# Designing a minibinder for a bacterial thioesterase-like protein

An exposed β-strand offers backbone hydrogen bonds to any strand that can align with it, but a binder must also suit the side chains nearby. On this bacterial thioesterase-like protein, those mix greasy leucines and aromatic rings with positively charged arginines.

Target sequence: MTGGHGGAEPNGGPALHREAVRPEWIDYNGHMNLAYYLLAFDHATDALQDVVGLDAGYREATGGSVFVAEAHLTYASEVMPGEEIRIRTRVLDVDGKRLHLFHEMFAGPENAQEPGRLAATSELMILHVDLADRRTTPFPARVRERLEGMKAAQSAVPPPPQAGRRIEMKKKI

Starting binder, 64 residues: MKYKRRFKVRKDQRLEVVNAFMQFMGLEMIIVFPLNSDYVYIDVLTDDEEVLDEIEKLYKELMQ

Here is the predicted structure of the unmutated complex.
Amino acid sequence: MTGGHGGAEPNGGPALHREAVRPEWIDYNGHMNLAYYLLAFDHATDALQDVVGLDAGYREATGGSVFVAEAHLTYASEVMPGEEIRIRTRVLDVDGKRLHLFHEMFAGPENAQEPGRLAATSELMILHVDLADRRTTPFPARVRERLEGMKAAQSAVPPPPQAGRRIEMKKKI
Amino acid sequence: MKYKRRFKVRKDQRLEVVNAFMQFMGLEMIIVFPLNSDYVYIDVLTDDEEVLDEIEKLYKELMQ
């Protein structure tokens, strides 16, 4: 099952990651502590890795992994106790060893047309690395094909206005 | 016009520092993670230069 790549998905498709706001994430002001926005984005990046085959088994078998080289964060609104957060993930670009990823965190009620209230965004430049020597290495072909497929399926929807303002993949000169 | 300042932060303190900086409204942050380093760089961008001065003061307190 190809997961709906037979046609364009609205707004870049469903969220790859959902989780409930945990009580320990709430600060003394009654809102989600901003550091846990980063943790939730890390969970979403893990979810993407699992979907494309960069999981724990891959790391154990090959010594290959990913490394976040840059992260650009925006904060849009507070997340309240008892809310569910949902992180929608877009592959903005990919090449032999780099992955340009964009996460949007939504909170509150959702419906078929809207994923909820935008809470934050995280734009990432990710490198594939060999863990033993800490050098960049190419993605395996099957992983790159899956990432390119995600990018293509999402290309009919314009990128979010926050994307690409600070982070870009420079093409080889 | 955006003002920008870069702060060098230990990896194990990055979440504490990000949380402290994000208390200021209107910020953008770019975190750069050099390979093979115990440090990250946090670039803070804002339209308000006085906010950057306050952030630098906070940074110095956090790094003590």
């Amino acid at each position: 099952m190809t997961g709906g790549h037979g046609g364009a998905e609205p707004n870049g498709g469903p969220a790859l990651h959902r989780e409930a706001v945990r009580p320990e994430w709430i600060d003394y002001n009654g809102h989600m502590n901003l550091a846990y926005y980063l943790l939730a984005f890390d969970h979403a990046t893990d979810a993407l890795q699992d979907v494309v085959g960069l999981d724990a088994g891959y790391r154990e078998a090959t010594g290959g992994s990913v490394f976040v080289a840059e992260a650009h964060l925006t904060y849009a609104s507070e997340v309240m106790p008892g809310e569910e957060i949902r992180i929608r993930t877009r592959v903005l670009d990919v090449d032999g060893k780099r992955l340009h990823l964009f996460h949007e965190m939504f909170a509150g009620p959702e419906n078929a047309q809207e994923p909820g209230r935008l809470a934050a965004t995280s734009e990432l430049m990710i490198l594939h690395v060999d863990l033993a020597d800490r050098r960049t290495t190419p993605f395996p072909a099957r992983v790159r094909e899956r990432l390119e497929g995600m990018k293509a399926a999402q290309s009919a929807v314009p990128p979010p206005p926050q994307a690409g303002r600070r982070i870009e993949m420079k093409k080889k000169i | 016009m955006k003002y920008k300042r870069r702060f060098k932060v230990r990896k194990d303190q990055r979440l504490e520092v990000v949380n402290a900086f994000m208390q200021f409204m209107g910020l953008e942050m770019i975190i750069v993670f050099p390979l093979n380093s115990d440090y990250v760089y946090i670039d803070v961008l804002t339209d308000d230069e006085e906010v950057l001065d306050e952030i630098e003061k906070l940074y110095k307190e956090l790094m003590q």

In the starting model, binder strand 2 pairs with the target backbone: Met29 with target Leu73, Ile31 with target Ala71, and Phe33 with target Ala69. Binder helix 1 rests against target Leu34, Leu38 and Tyr75.

All structures are predicted, and effects on binding are computed from their interfaces rather than measured. Each mutant is made from and compared with the incumbent, the best design so far. Residues belong to the binder unless marked as the target's.

## Mutant 1

Glu28Ser/Ile31Leu/Phe33Leu is predicted to bind far more weakly, and no reliable pose emerges. Serine cannot reproduce Glu28's salt bridge to target Arg166, and leucine lacks the ring that Phe33 lays against target Phe67, Val68 and Ala69. Either loss could matter, as could reshaping position 31.

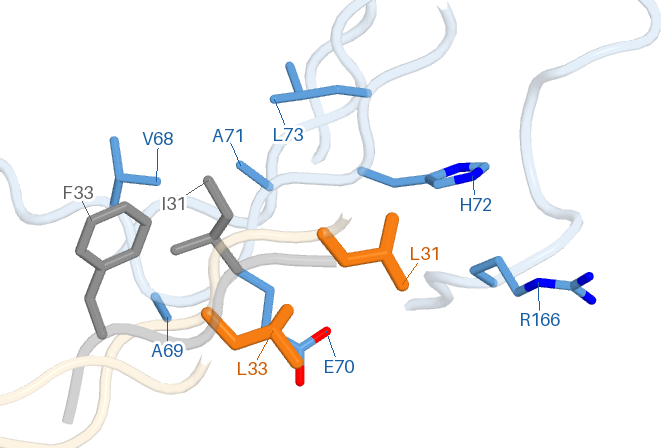
Phe33Leu and Ile31Leu overlaid on the incumbent's pose along target Val68 to Leu73, with old side chains gray, new ones orange and target residues blue. Throughout, dashed lines are the polar contacts of just the one model drawn; the description keeps to bonds found in a majority of the models.

## Mutant 2

With Met22Trp/Gln23Arg/Met29Leu, predicted affinity rises, and this becomes the incumbent. Trp22 meets target Leu34 and Tyr75 as methionine did, Leu29 keeps the backbone bond, and Arg23 has no steady partner. Val18 gains contact with target Leu34. The helix may sit more snugly, but no single mutation can take the credit.

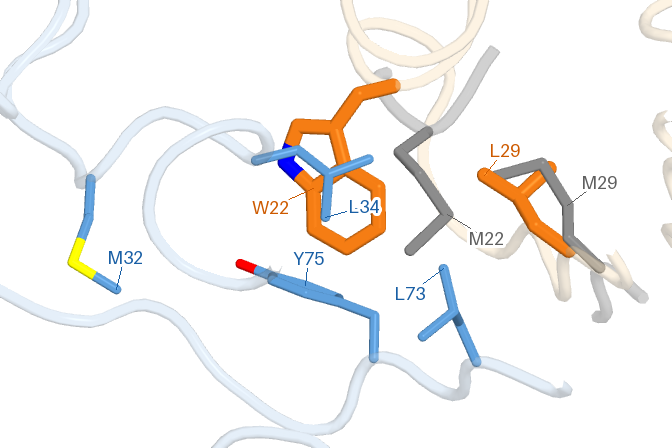
Met29Leu and Met22Trp beside target Met32, Leu34, Leu73 and Tyr75.

## Mutant 3

Val18Ile/Asn19Asp/Leu29Gln is far less likely to bind, by the model, and its placement is uncertain. Val18 and Asn19 lie by target Leu34, while Leu29 pairs with target Leu73. Added charge and polarity may be costly in these greasy surroundings.

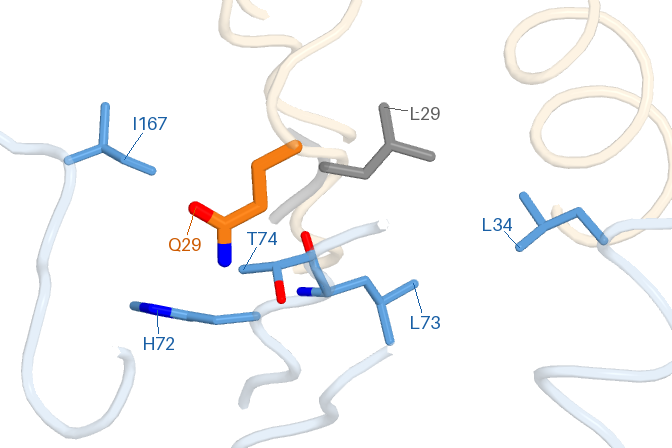
Leu29Gln superimposed on the incumbent's pose near target Leu34 and Leu73.

## Mutant 4

Asn36Gln leaves predicted affinity about the same and is not kept. Asn36 hydrogen-bonds to target Arg134, whereas the longer glutamine reaches the backbone of target Asp133. Trp22 also gains contact with target Leu73, so gains and losses may cancel.

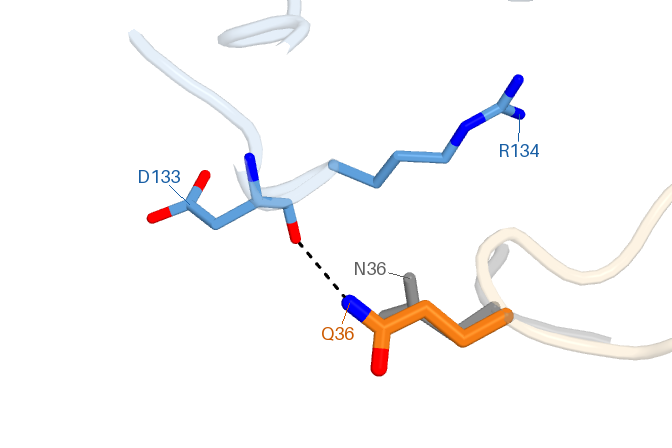
Asn36Gln beside target Asp133 and Arg134.

## Mutant 5

Trp22Ile/Leu35Val/Ser37Gln is predicted to destabilize the complex greatly, leaving no dependable pose. Smaller, β-branched side chains replace those covering target Leu34 and Tyr75 (Trp22) and target Phe67 (Leu35), possibly loosening both patches at once. Ser37 has no steady contact to lose.

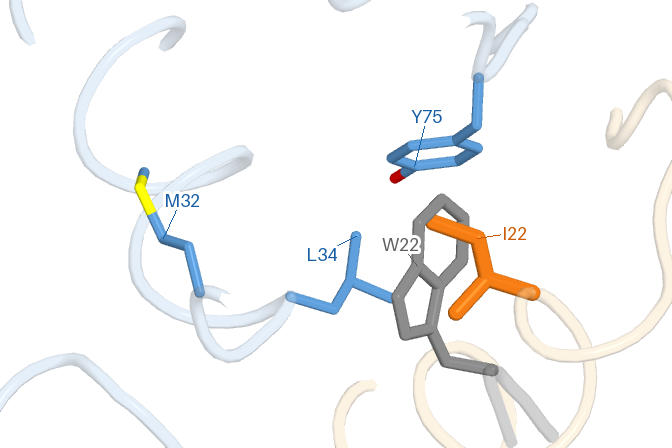
Trp22Ile with target Met32, Leu34 and Tyr75.

## Mutant 6

Predicted binding is essentially unchanged for Lys11Arg/Trp22Ser/Glu28Gln, so the incumbent stays. Ser22 still touches target Leu34 but loses target Tyr75, which Leu29 picks up. Gln28 hydrogen-bonds to target His72, Leu15 and Val18 meet target Leu38, and Arg11 grazes target Phe67. These contacts may offset the missing indole.

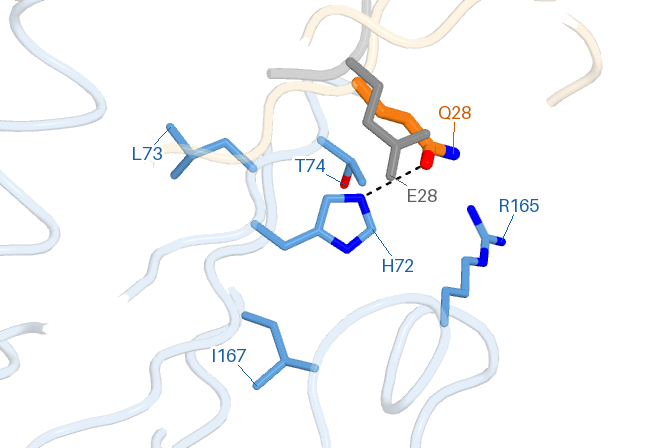
Glu28Gln near target His72, Thr74 and Arg165.

## Mutant 7

Trp22Lys/Ile30Met/Leu45Thr is predicted to bind more weakly, with no well-defined pose. Lysine brings charge toward target Leu34 and Tyr75, and methionine may fit target Glu70 and His72 less well than Ile30. Leu45 has no consistent partner in the incumbent.

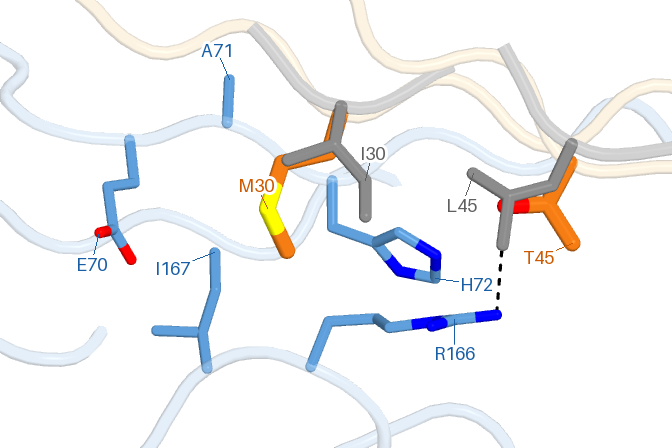
Ile30Met and Leu45Thr with target Glu70, His72 and Arg166.

## Mutant 8

For Leu27Tyr/Glu28Met/Asn36Gln, predicted affinity falls sharply and docking becomes uncertain. Asn36Gln is neutral alone, which points to the other mutations or the combination. The old contacts explain little: Leu27 has no steady ones, and Glu28 only brushes target Leu73 and Thr74.

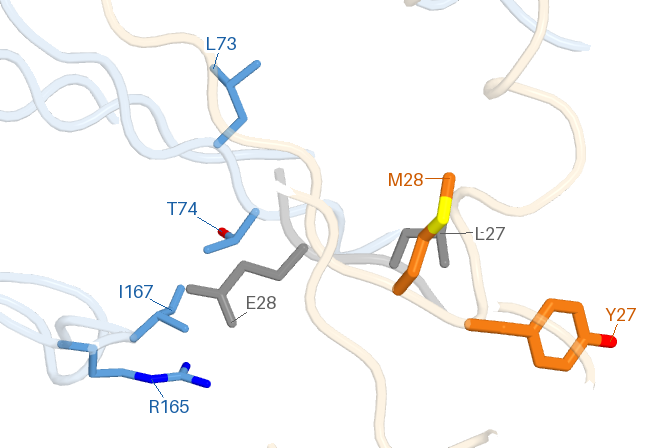
Glu28Met and Leu27Tyr placed on the incumbent's pose near target Thr74 and Arg165.

## Mutant 9

Glu28His makes predicted binding far weaker, without a trustworthy pose. Position 28 therefore matters more than its light contacts here suggest. One possibility is lost attraction to nearby target arginines, though the glutamine tolerated in mutant 6 argues that charge is not the whole explanation.

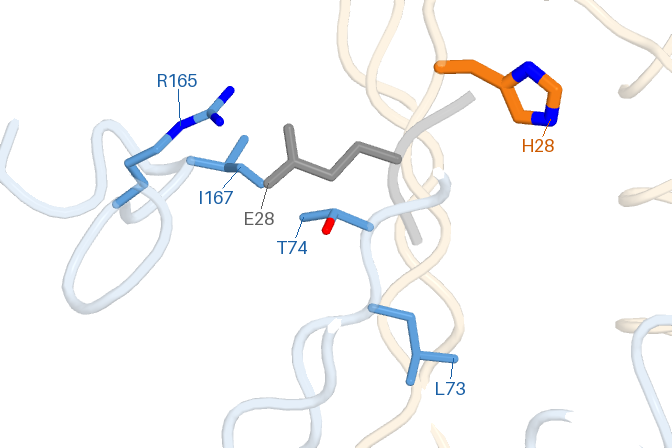
Glu28His overlaid on the incumbent's pose by target Leu73, Thr74 and Arg165.

## Mutant 10

Asn36Glu/Ser37Trp/Leu45Asn is much less likely to bind, by the model, which cannot place it reliably. Of the original residues, only Asn36 holds the target, at its Arg134. Disturbing those hydrogen bonds may contribute, and asparagine at 45 could also weaken the binder's own sheet.

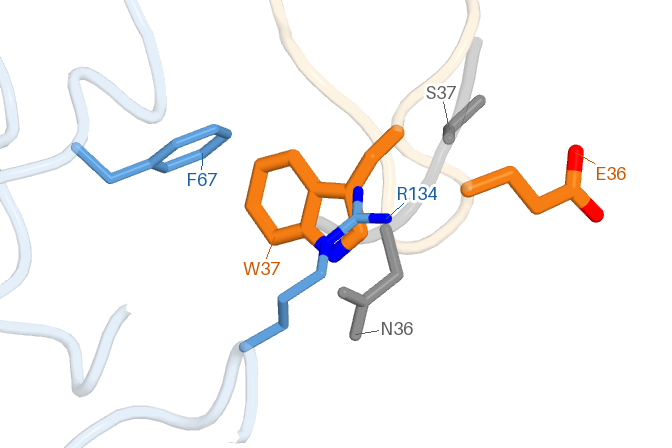
Ser37Trp and Asn36Glu mapped onto the incumbent's pose near target Phe67 and Arg134.

## Mutant 11

Arg14Tyr/Leu27Ile/Leu45Phe is predicted to bind far more tightly and becomes the incumbent. Phe45 newly rests against target Arg166, plausibly because aromatic faces suit arginine's flat, charged tip. Tyr14 now skims target Leu38, while Ile27 stays unengaged. Asn19 gains packing with target Leu34, and Ile30 loses target Glu70. The individual contributions remain unresolved.

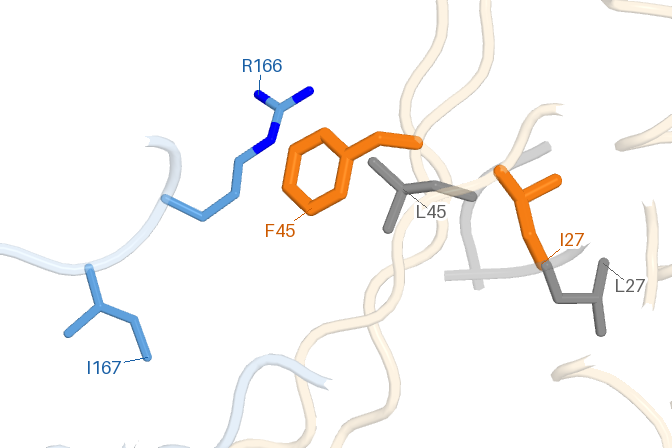
Leu45Phe and Leu27Ile with target Arg166 and Ile167.

## Mutant 12

Ile31Val/Phe33Val/Asn36Asp sends predicted affinity steeply down, and the pose is unresolved. Valine can still make backbone bonds, so lost side-chain bulk is a plausible cause, especially Phe33's against target Phe67 to Ala69. Aspartate, though opposite in charge to target Arg134, does not rescue the combination.

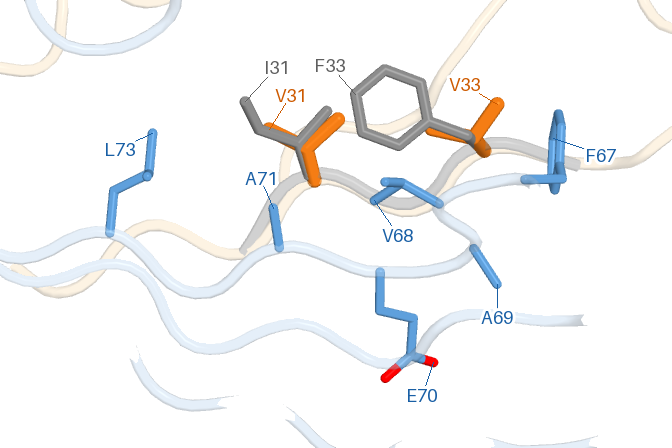
Phe33Val and Ile31Val set on the incumbent's pose by target Phe67, Ala69 and Ala71.

## Mutant 13

Leu15Pro is predicted to destabilize the complex severely. Both residues make only glancing contact with target Leu38, but Val18 loses its hold on target Leu34. Proline lacks a backbone NH and probably distorts helix 1.

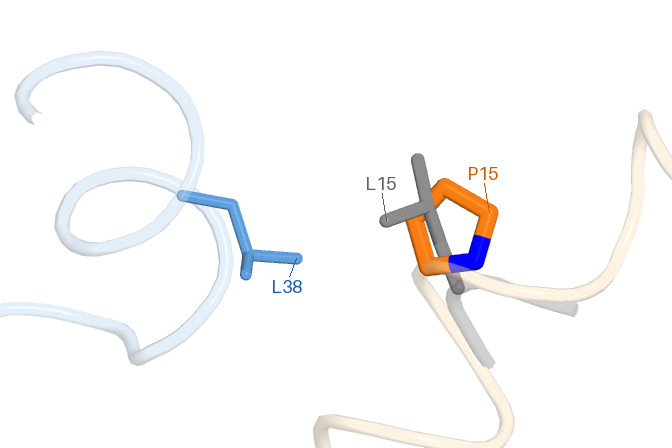
Leu15Pro next to target Leu38.

## Mutant 14

With Glu28Arg/Leu29Met/Leu35Phe, predicted binding is much weaker and no clear pose forms. In this incumbent, Glu28 hydrogen-bonds to target His72 and forms salt bridges with target Arg165 and Arg166, so reversing its charge likely brings repulsion. Phe35 may also crowd target Phe67, Leu35's partner.

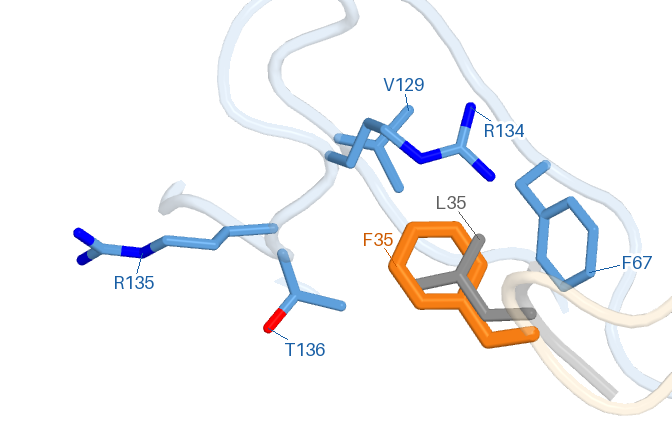
Leu35Phe among target Phe67, Arg134 and Arg135.

## Mutant 15

Arg23Thr/Glu28Ile/Phe33Trp is predicted to bind much more weakly, in no settled orientation. The incumbent's Arg23 now engages target His31, Met32 and Glu78, so salt bridges are forfeited at both 23 and 28. Tryptophan may also be too large for Phe33's place.

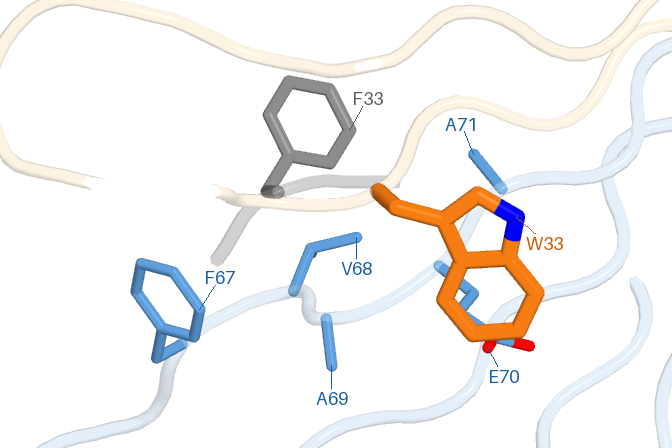
Phe33Trp superimposed on the incumbent's pose along target Phe67 to Ala71.

## Mutant 16

Leu15Asp/Asn19Asp/Ser37Asp is far less likely to bind, by the model, and lacks a convincing pose. Aspartate cannot donate Asn19's side-chain hydrogen bond to the backbone of target Leu34. Carboxylates near target Leu34 and Leu38 would probably also pay to shed their water.

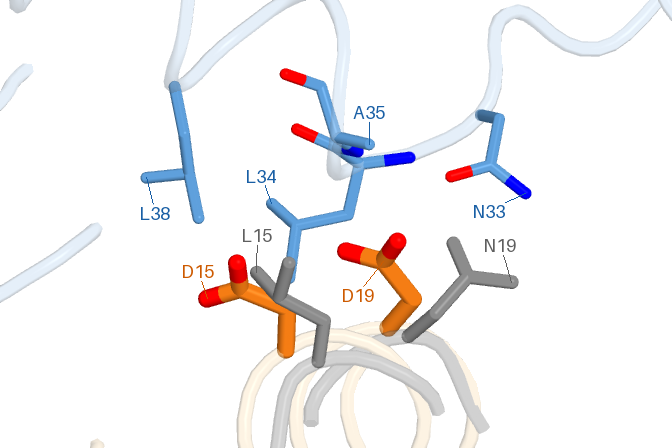
Asn19Asp and Leu15Asp overlaid on the incumbent's pose beside target Leu34 and Leu38.

## Mutant 17

Lys11Tyr is predicted to stabilize the complex and is carried forward. Neither side chain touches the target consistently, so the contacts do not explain the gain.

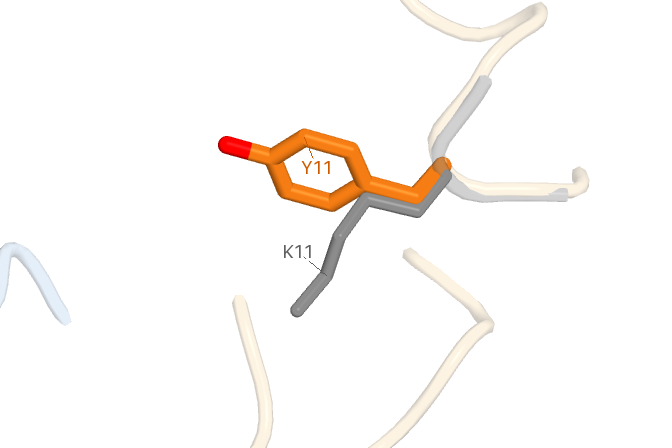
Lys11Tyr, with no target residue close enough to draw.

## Mutant 18

For Glu28Gln/Ile31Val/Phe45Met, predicted affinity falls greatly and the binder's position is uncertain. Glutamine, tolerated in mutant 6, now removes salt bridges to target Arg165 and Arg166. The ring against target Arg166 also goes, and valine may reach target Leu73 less well than Ile31.

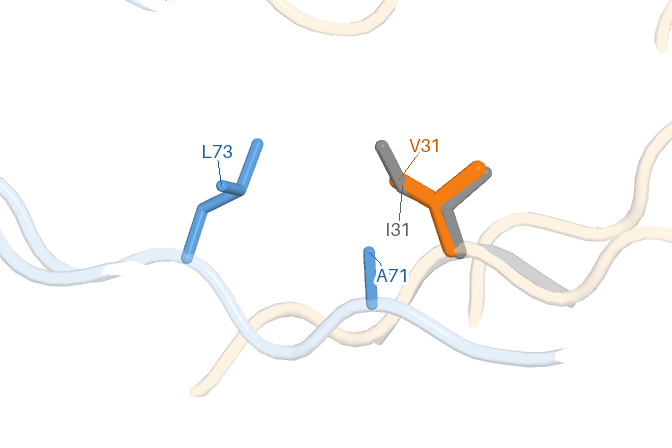
Ile31Val placed on the incumbent's pose beside target Ala71 and Leu73.

## Mutant 19

Leu29Tyr/Leu35Ile/Asn36Tyr gives far weaker predicted binding. Tyr29 keeps the backbone bond to target Leu73 and adds packing, and Ile35 still meets target Phe67. However, Tyr36 leans on target Arg134 without Asn36's hydrogen bonds, and Arg23 loses target Met32 and Tyr75. The new packing apparently cannot repay these losses.

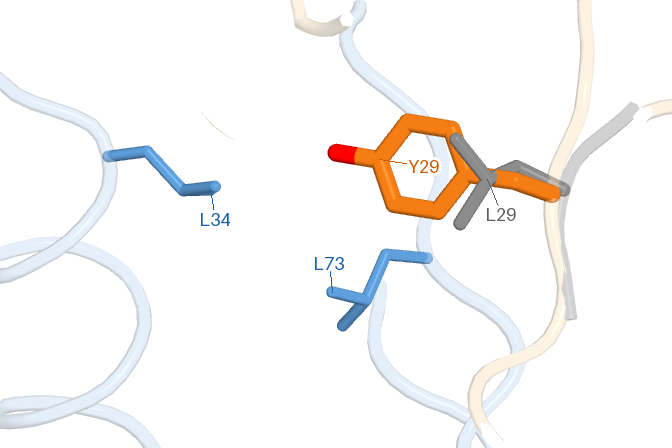
Leu29Tyr near target Leu34 and Leu73.

## The final design

Mutant 17 is the best overall and is predicted to bind far more tightly than the start. It carries Lys11Tyr/Arg14Tyr/Met22Trp/Gln23Arg/Leu27Ile/Met29Leu/Leu45Phe, and its interface is modelled with confidence.

Final sequence: MKYKRRFKVRYDQYLEVVNAFWRFMGIELIIVFPLNSDYVYIDVFTDDEEVLDEIEKLYKELMQ

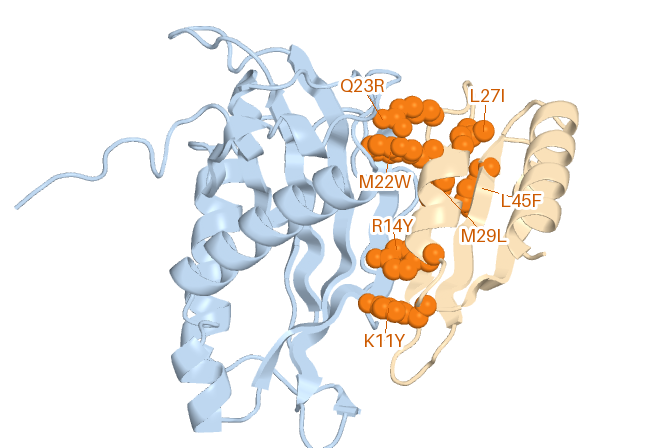
The final complex, with the target pale blue, the binder pale orange and side chains that differ from the start as orange spheres.

## What this target wants

The predictions favor a strand paired through positions 29, 31 and 33 with target Leu73, Ala71 and Ala69. Its preferred side chains are hydrophobic: leucine at 29, isoleucine at 30 and 31, and phenylalanine at 33, with Leu35 helping to cover target Phe67. Alongside it, an intact helix sets Val18, Asn19 and Trp22 against target Leu34, although serine at 22 is tolerated in one combination.

Around this core, they favor partners for the target's charges: Glu28 for target Arg165 and Arg166, an aromatic ring at 45 for target Arg166, Arg23 for target Glu78, and a hydrogen-bonding amide at 36 near target Arg134. Tyrosine at 11 helps for reasons that remain unclear.

The clearest things to avoid are proline at 15 and histidine at 28, each unfavorable alone. Combined mutations also argue, less directly, against acids on the helix's contact face, positive charge at 28, and resizing Ile31 or Phe33.